# Recognizing a strand-and-loop surface on a bacterial sulfur carrier

A surface that mixes nonpolar side chains, charged groups and exposed backbone poses a chemical problem: a partner must cover the nonpolar parts while compensating polar groups for the water they lose. The target here, the bacterial sulfur carrier for synthesis of hydroxyethylthiazole phosphate, presented such a site to a 92-residue minibinder.

Target sequence: MRQERDGMQVKLNGKLVKLDAVGTVAELLEQRNLRATLVAVEQNGTIVPRAEFDRRAIRDGDELEIVHFVGGG

Starting binder: SEEDLPPEERRRLQKDMRATLKEFFKALRKMRKRINKISGKAGEKLELDFGFLEGVIEDIKAAGNAEELSAMANMFRWVAHRLEQKIEKAEQ

Folding the sequences together gives this model.
């Protein structure tokens, strides 16, 4: 179990980013002001069920795809 | 909710929703047939992703306006595309 080093690094939508003070998918979405009902999340090649957002841990080195869906067009 | 929409806008929403659901149920039926032929752990994982799409169908049915319907439809298409890729890989 890694001591907190102010955040973790993940590959988010193809780019390496440092995440600060997030432990779960839900916390990441909240931090980025994204509504859970309007996003799909894929973690390391697996679609994350919306019911699992609150307990799905994000770990250093994860590959995340987060797509926000909007109406129109 | 759609009950708060002007009657003409509600009628249009309901029509668009029905057309959307018809398209998506057709896609689900095709994917179901393919998934049913895939056994073992690969099939079990595909069943979970399929369950997610069924959940999006319920979100579509609950859409209260055109923006929500369009957003949910776009989500269905994105996830379905990813699922189709996984099904194709499992069929190899």
């Amino acid at each position: 179990m890694r001591q907190e080093r102010d955040g973790m690094q993940v590959k988010l939508n193809g780019k390496l980013v440092k995440l600060d003070a997030v432990g779960t998918v839900a916390e990441l979405l909240e931090q980025r002001n994204l509504r859970a009902t309007l996003v799909a999340v894929e973690q390391n090649g697996t679609i994350v069920p919306r019911a699992e957002f609150d307990r799905r841990a994000i770990r250093d080195g994860d590959e995340l795809e987060i797509v926000h869906f909007v109406g129109g067009g | 909710s759609e009950e708060d929409l002007p009657p003409e806008e509600r009628r249009r929403l309901q029509k668009d929703m029905r057309a959307t659901l018809k398209e998506f149920f057709k896609a689900l039926r095709k994917m179901r047939k393919r998934i049913n032929k895939i056994s073992g752990k690969a099939g079990e994982k595909l069943e979970l992703d399929f369950g997610f799409l069924e959940g999006v169908i319920e979100d579509i049915k609950a859409a209260g306006n055109a923006e929500e319907l369009s957003a949910m439809a776009n989500m269905f298409r994105w996830v379905a595309h990813r699922l189709e890729q996984k099904i194709e890989k499992a069929e190899q």

Binder helix 2 lay against target Ile47 and Arg50, while helix 3 crossed the target's strands and reached its glycine-rich tail. Each variant was built on, and compared with, the best design so far, called the template. None of these binders was made or assayed, so all structures and binding effects were predictions.

## 1. Gly55Glu and Met72Lys

Gly55Glu in helix 2 and Met72Lys in helix 3 strengthened the modelled interaction. Lys72 traded methionine's packing against target Leu38 for a hydrogen bond to the target's Thr37 backbone, although it approached the like charge of target Arg50. Glu55 only grazed that arginine but may have eased the repulsion. This variant became the template.

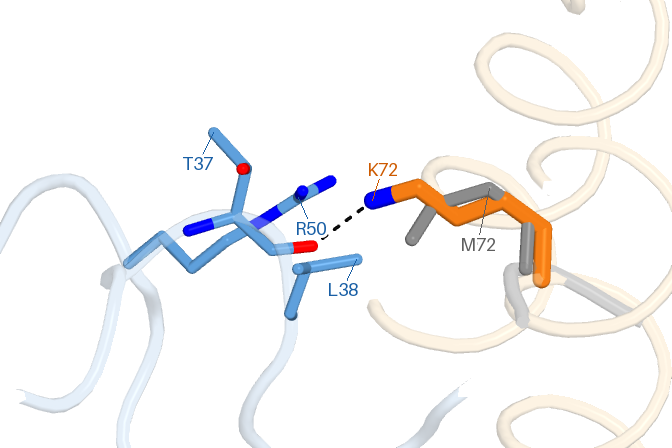
Met72Lys is shown with the old side chain in gray, the new in orange, and target Thr37, Leu38 and Arg50 in blue. Throughout, dashed lines are the polar contacts of just the one model drawn; some don't hold up in repeat predictions, and the text doesn't count them.

## 2. Lys45Met and Ser70Ala

With Lys45Met in helix 2 and Ser70Ala in helix 3, the modelled interaction became weaker. Met45 settled against target Thr46, but Ala70 lacked the hydroxyl of serine and lost the hydrogen bond to the target's Gly72 backbone. Either mutation could have been responsible, and neither was kept.

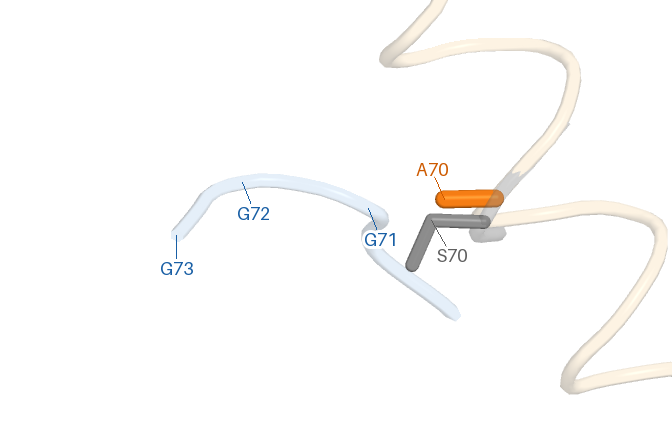
Ser70Ala is shown beside target Gly71, Gly72 and Gly73.

## 3. Asp49Ser and Asp59Glu

Asp49Ser and Asp59Glu, both in helix 2, made the modelled interaction much stronger. Ser49 removed a charge from beside nonpolar target Ile47 and hydrogen-bonded to its backbone. The longer Glu59 kept the salt bridge to target Arg50 and added packing, while binder Phe52 gained contact with target Pro49 and Arg50. The helix apparently seated better, and both mutations entered the template.

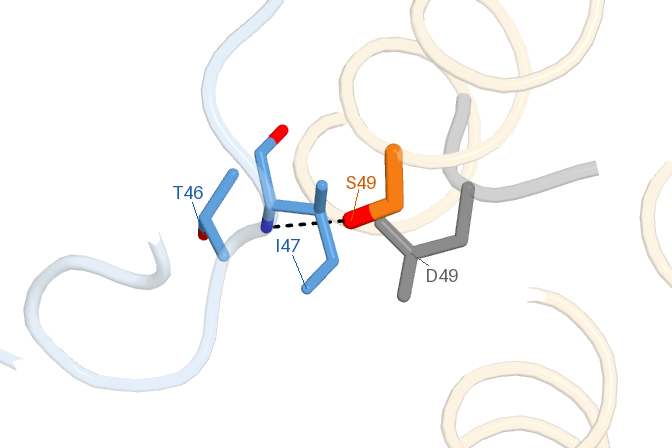
Asp49Ser appears with target Thr46 and Ile47.

## 4. Ala71Pro and Val79Asp

The helix 3 pair Ala71Pro and Val79Asp weakened the modelled interaction greatly and was discarded. Ala71 had rested on target Val70, and Val79 on target Ile47, but the variant could not be placed reliably. Proline may have disturbed the helix, and aspartate may have brought charge into a nonpolar contact.

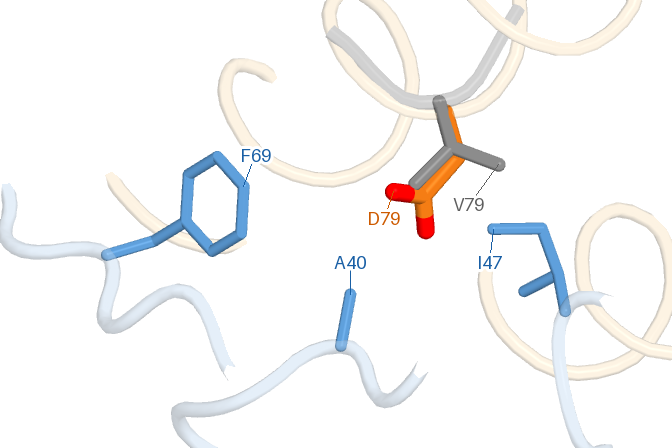
Val79Asp is laid onto the earlier design's pose, with target Ala40, Ile47 and Phe69.

## 5. Met75Trp and Lys86Ser

Met75Trp and Lys86Ser, also in helix 3, gave a far weaker modelled interaction. In the template, Met75 nestled among target Leu38, Val39 and Phe69, and Lys86 bonded to target Glu42 and the Gly45 backbone. No dependable arrangement emerged for the variant, so crowding by the indole and loss of a salt bridge remained conjectures. The template stood.

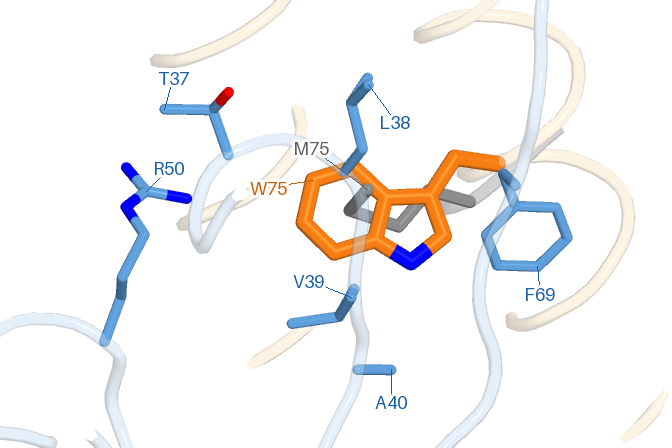
Met75Trp is drawn with target residues including Leu38, Val39 and Phe69.

## 6. Glu55Lys and Ala71Leu

After Glu55Lys and Ala71Leu, the modelled interaction was weaker. Glu55 had hydrogen-bonded to the target backbone at Arg50 and Ala51, whereas lysine merely brushed the similarly charged arginine. Leu71 spread beyond target Val70 onto Leu38, Phe69 and Gly71, but this broader coverage did not rescue the pair, which was dropped.

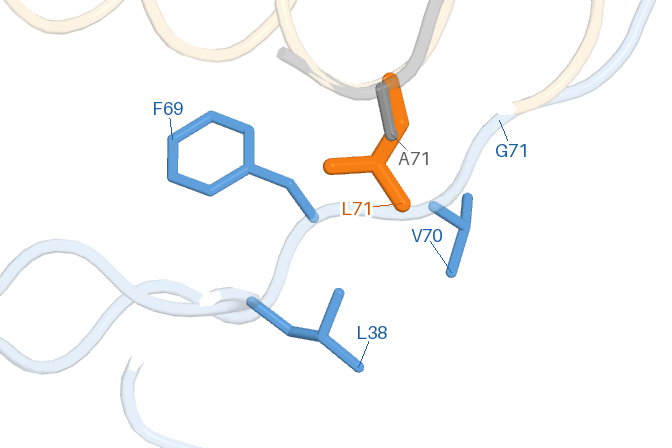
Ala71Leu is shown with target Leu38, Phe69, Val70 and Gly71.

## 7. Glu59Asp and Lys72Leu

Glu59Asp with Lys72Leu left the modelled interaction essentially unchanged. Asp59 preserved the salt bridge to target Arg50 without the packing. Leu72 gave up the bond to target Thr37 but also removed a positive charge near the arginine, so losses and gains may have cancelled. The template was retained.

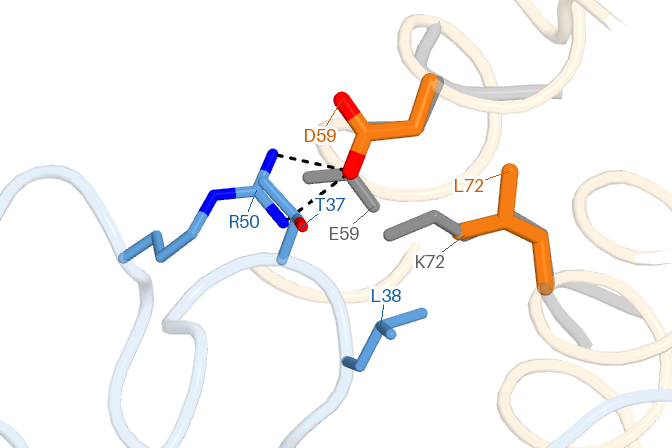
Glu59Asp and Lys72Leu appear with target Thr37, Leu38 and Arg50.

## 8. Leu48Ile and Val79Tyr

Combining Leu48Ile in helix 2 with Val79Tyr made the modelled interaction much weaker. Tyr79 gained a hydrogen bond to target Glu42, but Ile48 lost leucine's packing on target Thr46 and Pro49, and binder Ser49 let go of target Ile47. The new branching or the larger ring may have displaced helix 2. Neither was adopted.

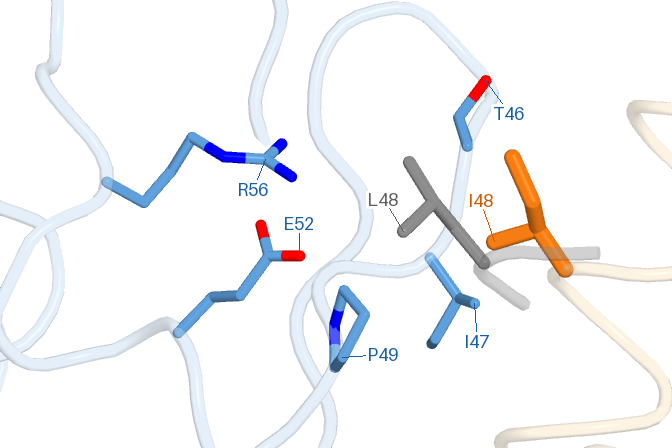
Leu48Ile is drawn with target residues including Thr46, Ile47 and Pro49.

## 9. Ser49Tyr and Ala71Thr

Ser49Tyr and Ala71Thr produced a stronger modelled interaction. Tyr49 kept the backbone bond to target Ile47, added hydrogen bonds to target Glu42 and the Gly45 backbone, and packed more widely. Thr71 still covered target Val70 while reaching Phe69 and bonding to the Gly71 backbone. Both residues offered a hydroxyl alongside nonpolar surface, which plausibly suited this mixed site.

Elsewhere, binder Glu55 formed a salt bridge with target Arg50, and binder Trp78 gained contact with target Ala40 and Glu42. The variant became the template.

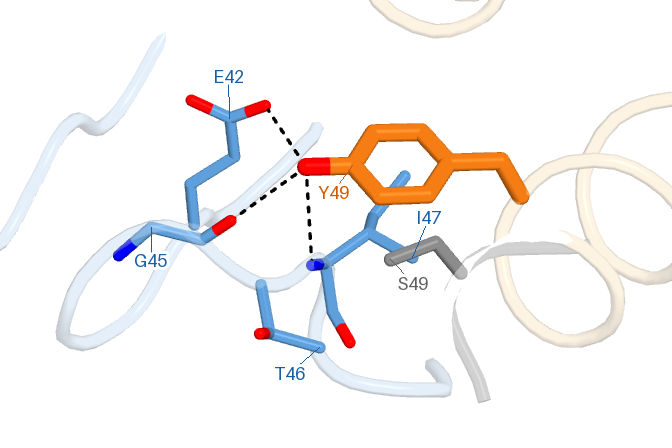
Ser49Tyr is shown with target Glu42, Gly45, Thr46 and Ile47.

## 10. Lys45Glu and Leu48Phe

Lys45Glu and Leu48Phe weakened the modelled interaction and were set aside. Both positions went from glancing to closer contact, Glu45 hydrogen-bonding to target Thr46 and Phe48 leaning on target Pro49. However, binder Trp78 lost target Glu42 and Glu65, suggesting that gains at the edge came at the center's expense.

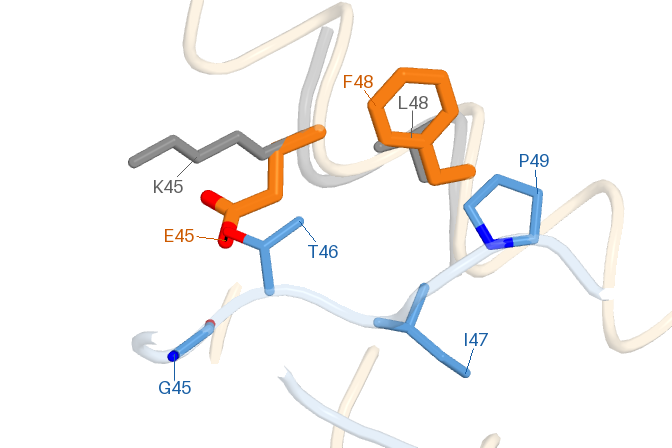
Leu48Phe and Lys45Glu appear with target Gly45, Thr46, Ile47 and Pro49.

## 11. Glu55Gln and Met75Tyr

With Glu55Gln and Met75Tyr, the modelled interaction became far weaker, and the binder's placement was uncertain. Neutral glutamine could not preserve the salt bridge to target Arg50, and a rigid ring may have fitted poorly where methionine had lain. The template stayed unchanged.

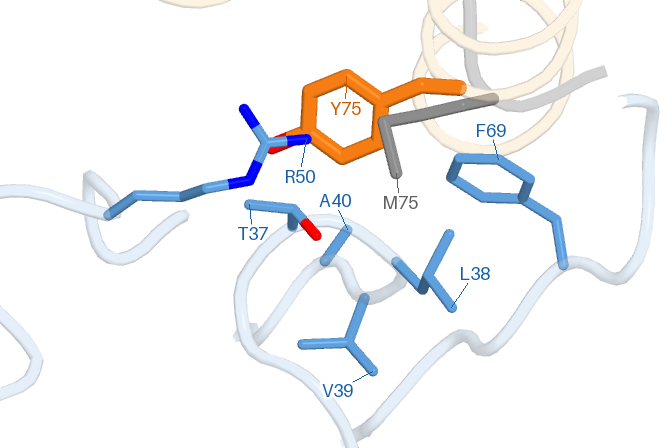
Met75Tyr is shown with target residues including Leu38, Arg50 and Phe69.

## 12. Asn74Ile and Met75Phe

The neighboring mutations Asn74Ile and Met75Phe sharply weakened the modelled interaction. Ile74 packed against target Phe69, and Phe75 extended methionine's contacts to target Ala40 and Arg50. Yet binder Tyr49 lost its bond to target Gly45, and binder Glu55 lost its salt bridge. Added bulk may have disrupted these polar pairings, and the variant was discarded.

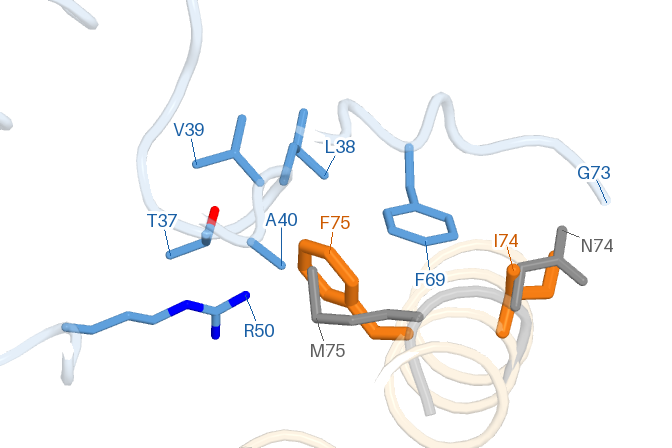
Met75Phe and Asn74Ile are drawn with target residues including Ala40, Arg50 and Phe69.

## 13. Lys45Tyr and Thr71Asp

Lys45Tyr together with Thr71Asp gave a weaker modelled interaction. Tyr45 rested on target Thr46. Asp71 remained against target Phe69 and Val70 but lost the bond to the Gly71 backbone, probably leaving its charge poorly compensated. Neither mutation was carried forward.

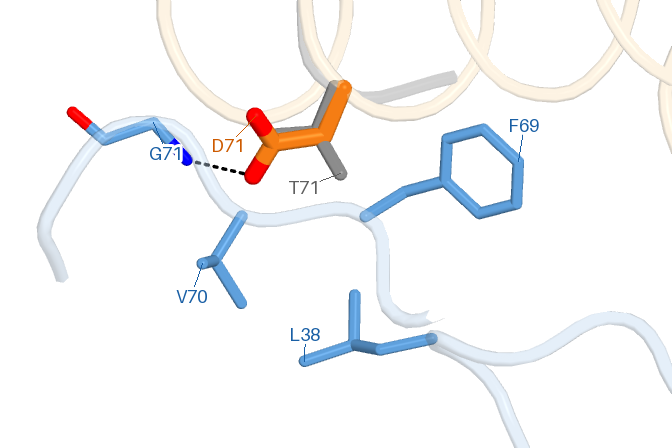
Thr71Asp appears with target Leu38, Phe69, Val70 and Gly71.

## 14. Lys72Pro and Arg82Val

Lys72Pro and Arg82Val in helix 3 left the modelled interaction much weaker. Pro72 lost the bond to target Thr37 and may have strained the helix, while short, neutral Val82 could not replace the salt bridge to target Glu42. Binder Glu55 and Trp78 lost contacts too, and the template was kept.

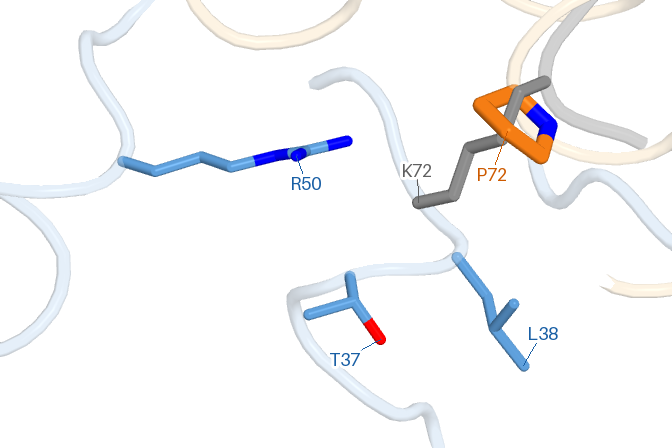
Lys72Pro is shown with target Thr37, Leu38 and Arg50.

## 15. Glu67Lys and Arg82Trp

Introducing Glu67Lys and Arg82Trp into helix 3 greatly weakened the modelled interaction. Glu67 had lain against target Gly71, and Arg82 had paired with target Glu42; neither replacement held a lasting contact. Binder Glu55 and Trp78 suffered the same losses as in variant 14, hinting that Arg82 helped position the wider interface. Both mutations were dropped.

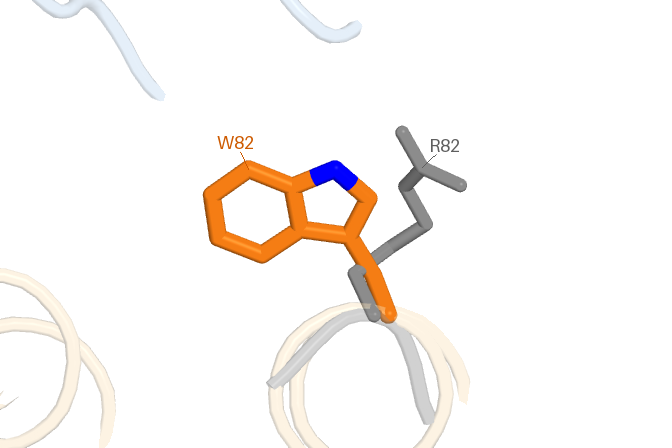
Arg82Trp is shown with the old binder laid onto the new pose and no target residue near enough to draw.

## 16. Lys45Gln and Met75Gln

Lys45Gln and Met75Gln made the modelled interaction far weaker and were rejected. Gln45 hydrogen-bonded to target Gly45 and Thr46, and Gln75 to target Thr37 and Arg50. Methionine's packing on target Leu38 and Val39 disappeared, however, suggesting that new polar bonds were a poor substitute for covering this nonpolar patch.

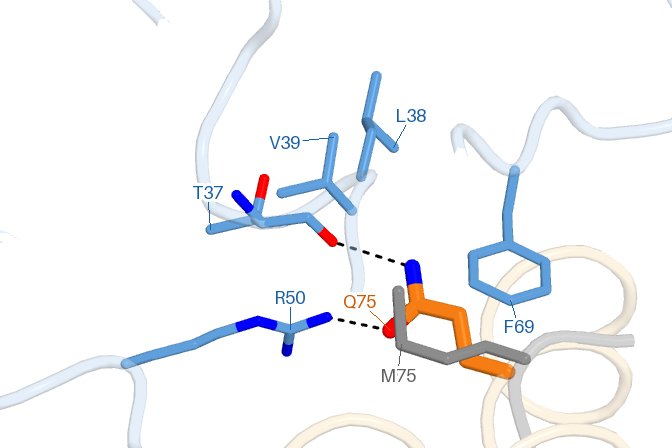
Met75Gln is drawn with target Thr37, Leu38, Val39, Arg50 and Phe69.

## 17. Phe52Leu and Arg82His

Under Phe52Leu and Arg82His, the modelled interaction weakened severely. The smaller Leu52 kept target Ile47 and Arg50 but no longer reached Ala40. His82, shorter than arginine and usually neutral, scarcely met target Glu42. Lost packing and the lost salt bridge may both have mattered, and the template stood.

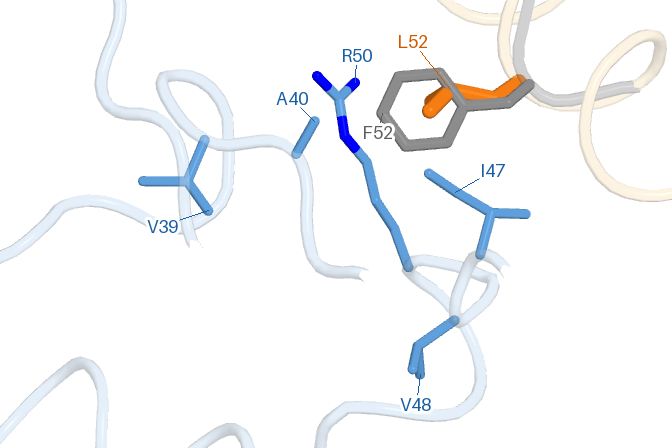
Phe52Leu appears with target residues including Ala40, Ile47 and Arg50.

## 18. Ser70Asn and Thr71Val

Ser70Asn and Thr71Val made no appreciable difference to the modelled interaction. Hydrogen bonds to the target's Gly71 and Gly72 backbone vanished, while Val71, shaped like threonine, preserved packing on target Phe69 and Val70. Those bonds therefore seemed dispensable in this setting. The template was not replaced.

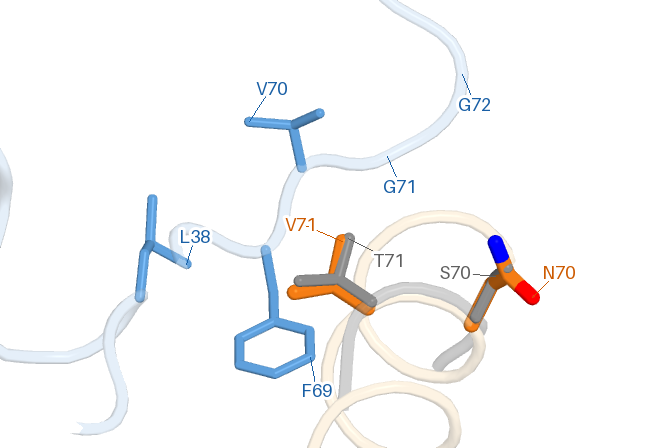
Thr71Val and Ser70Asn are shown with target Leu38, Phe69, Val70, Gly71 and Gly72.

## The resulting design and the site's preferences

Variant 9 was the best overall, with a confidently modelled interface and a much stronger predicted interaction than the start. It carried Asp49Tyr, Gly55Glu, Asp59Glu, Ala71Thr and Met72Lys.

Final binder: SEEDLPPEERRRLQKDMRATLKEFFKALRKMRKRINKISGKAGEKLELYFGFLEEVIEEIKAAGNAEELSTKANMFRWVAHRLEQKIEKAEQ

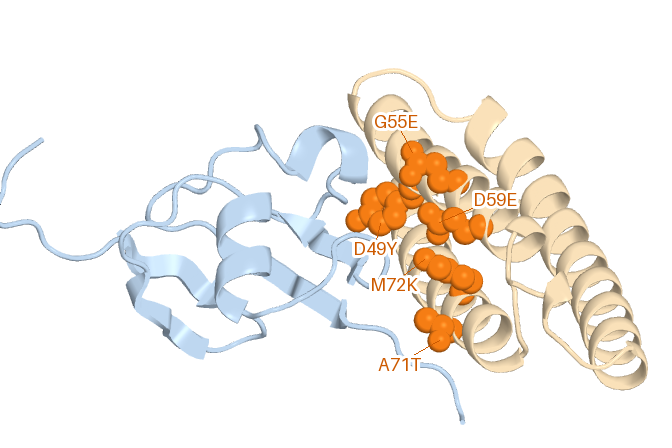
The final complex shows the target in pale blue, the binder in pale orange, and side chains differing from the start as orange spheres.

Because mutations came in pairs, individual preferences remained inferences. The predictions favored a nonpolar binder core: flexible Met75 on target Leu38, Val39 and Phe69, aromatic Phe52 and compact Val79 on target Ile47, and Trp78, never varied, across the strands.

Around that core, they favored binder Arg82 opposite target Glu42, acidic residues at binder positions 55 and 59 facing target Arg50, and Tyr49 bonding to the target's loop backbone. Small, neutral threonine or valine suited binder position 71, while Lys72 appeared replaceable.

They disfavored variants with prolines in helix 3, aromatic residues or glutamine at binder position 75, charge or bulk at 79, or loss of Arg82. Variants that added contacts at binder positions 45 and 48 also fared worse, so the predictions favored preserving the core and its flanking salt bridges over enlarging the rim.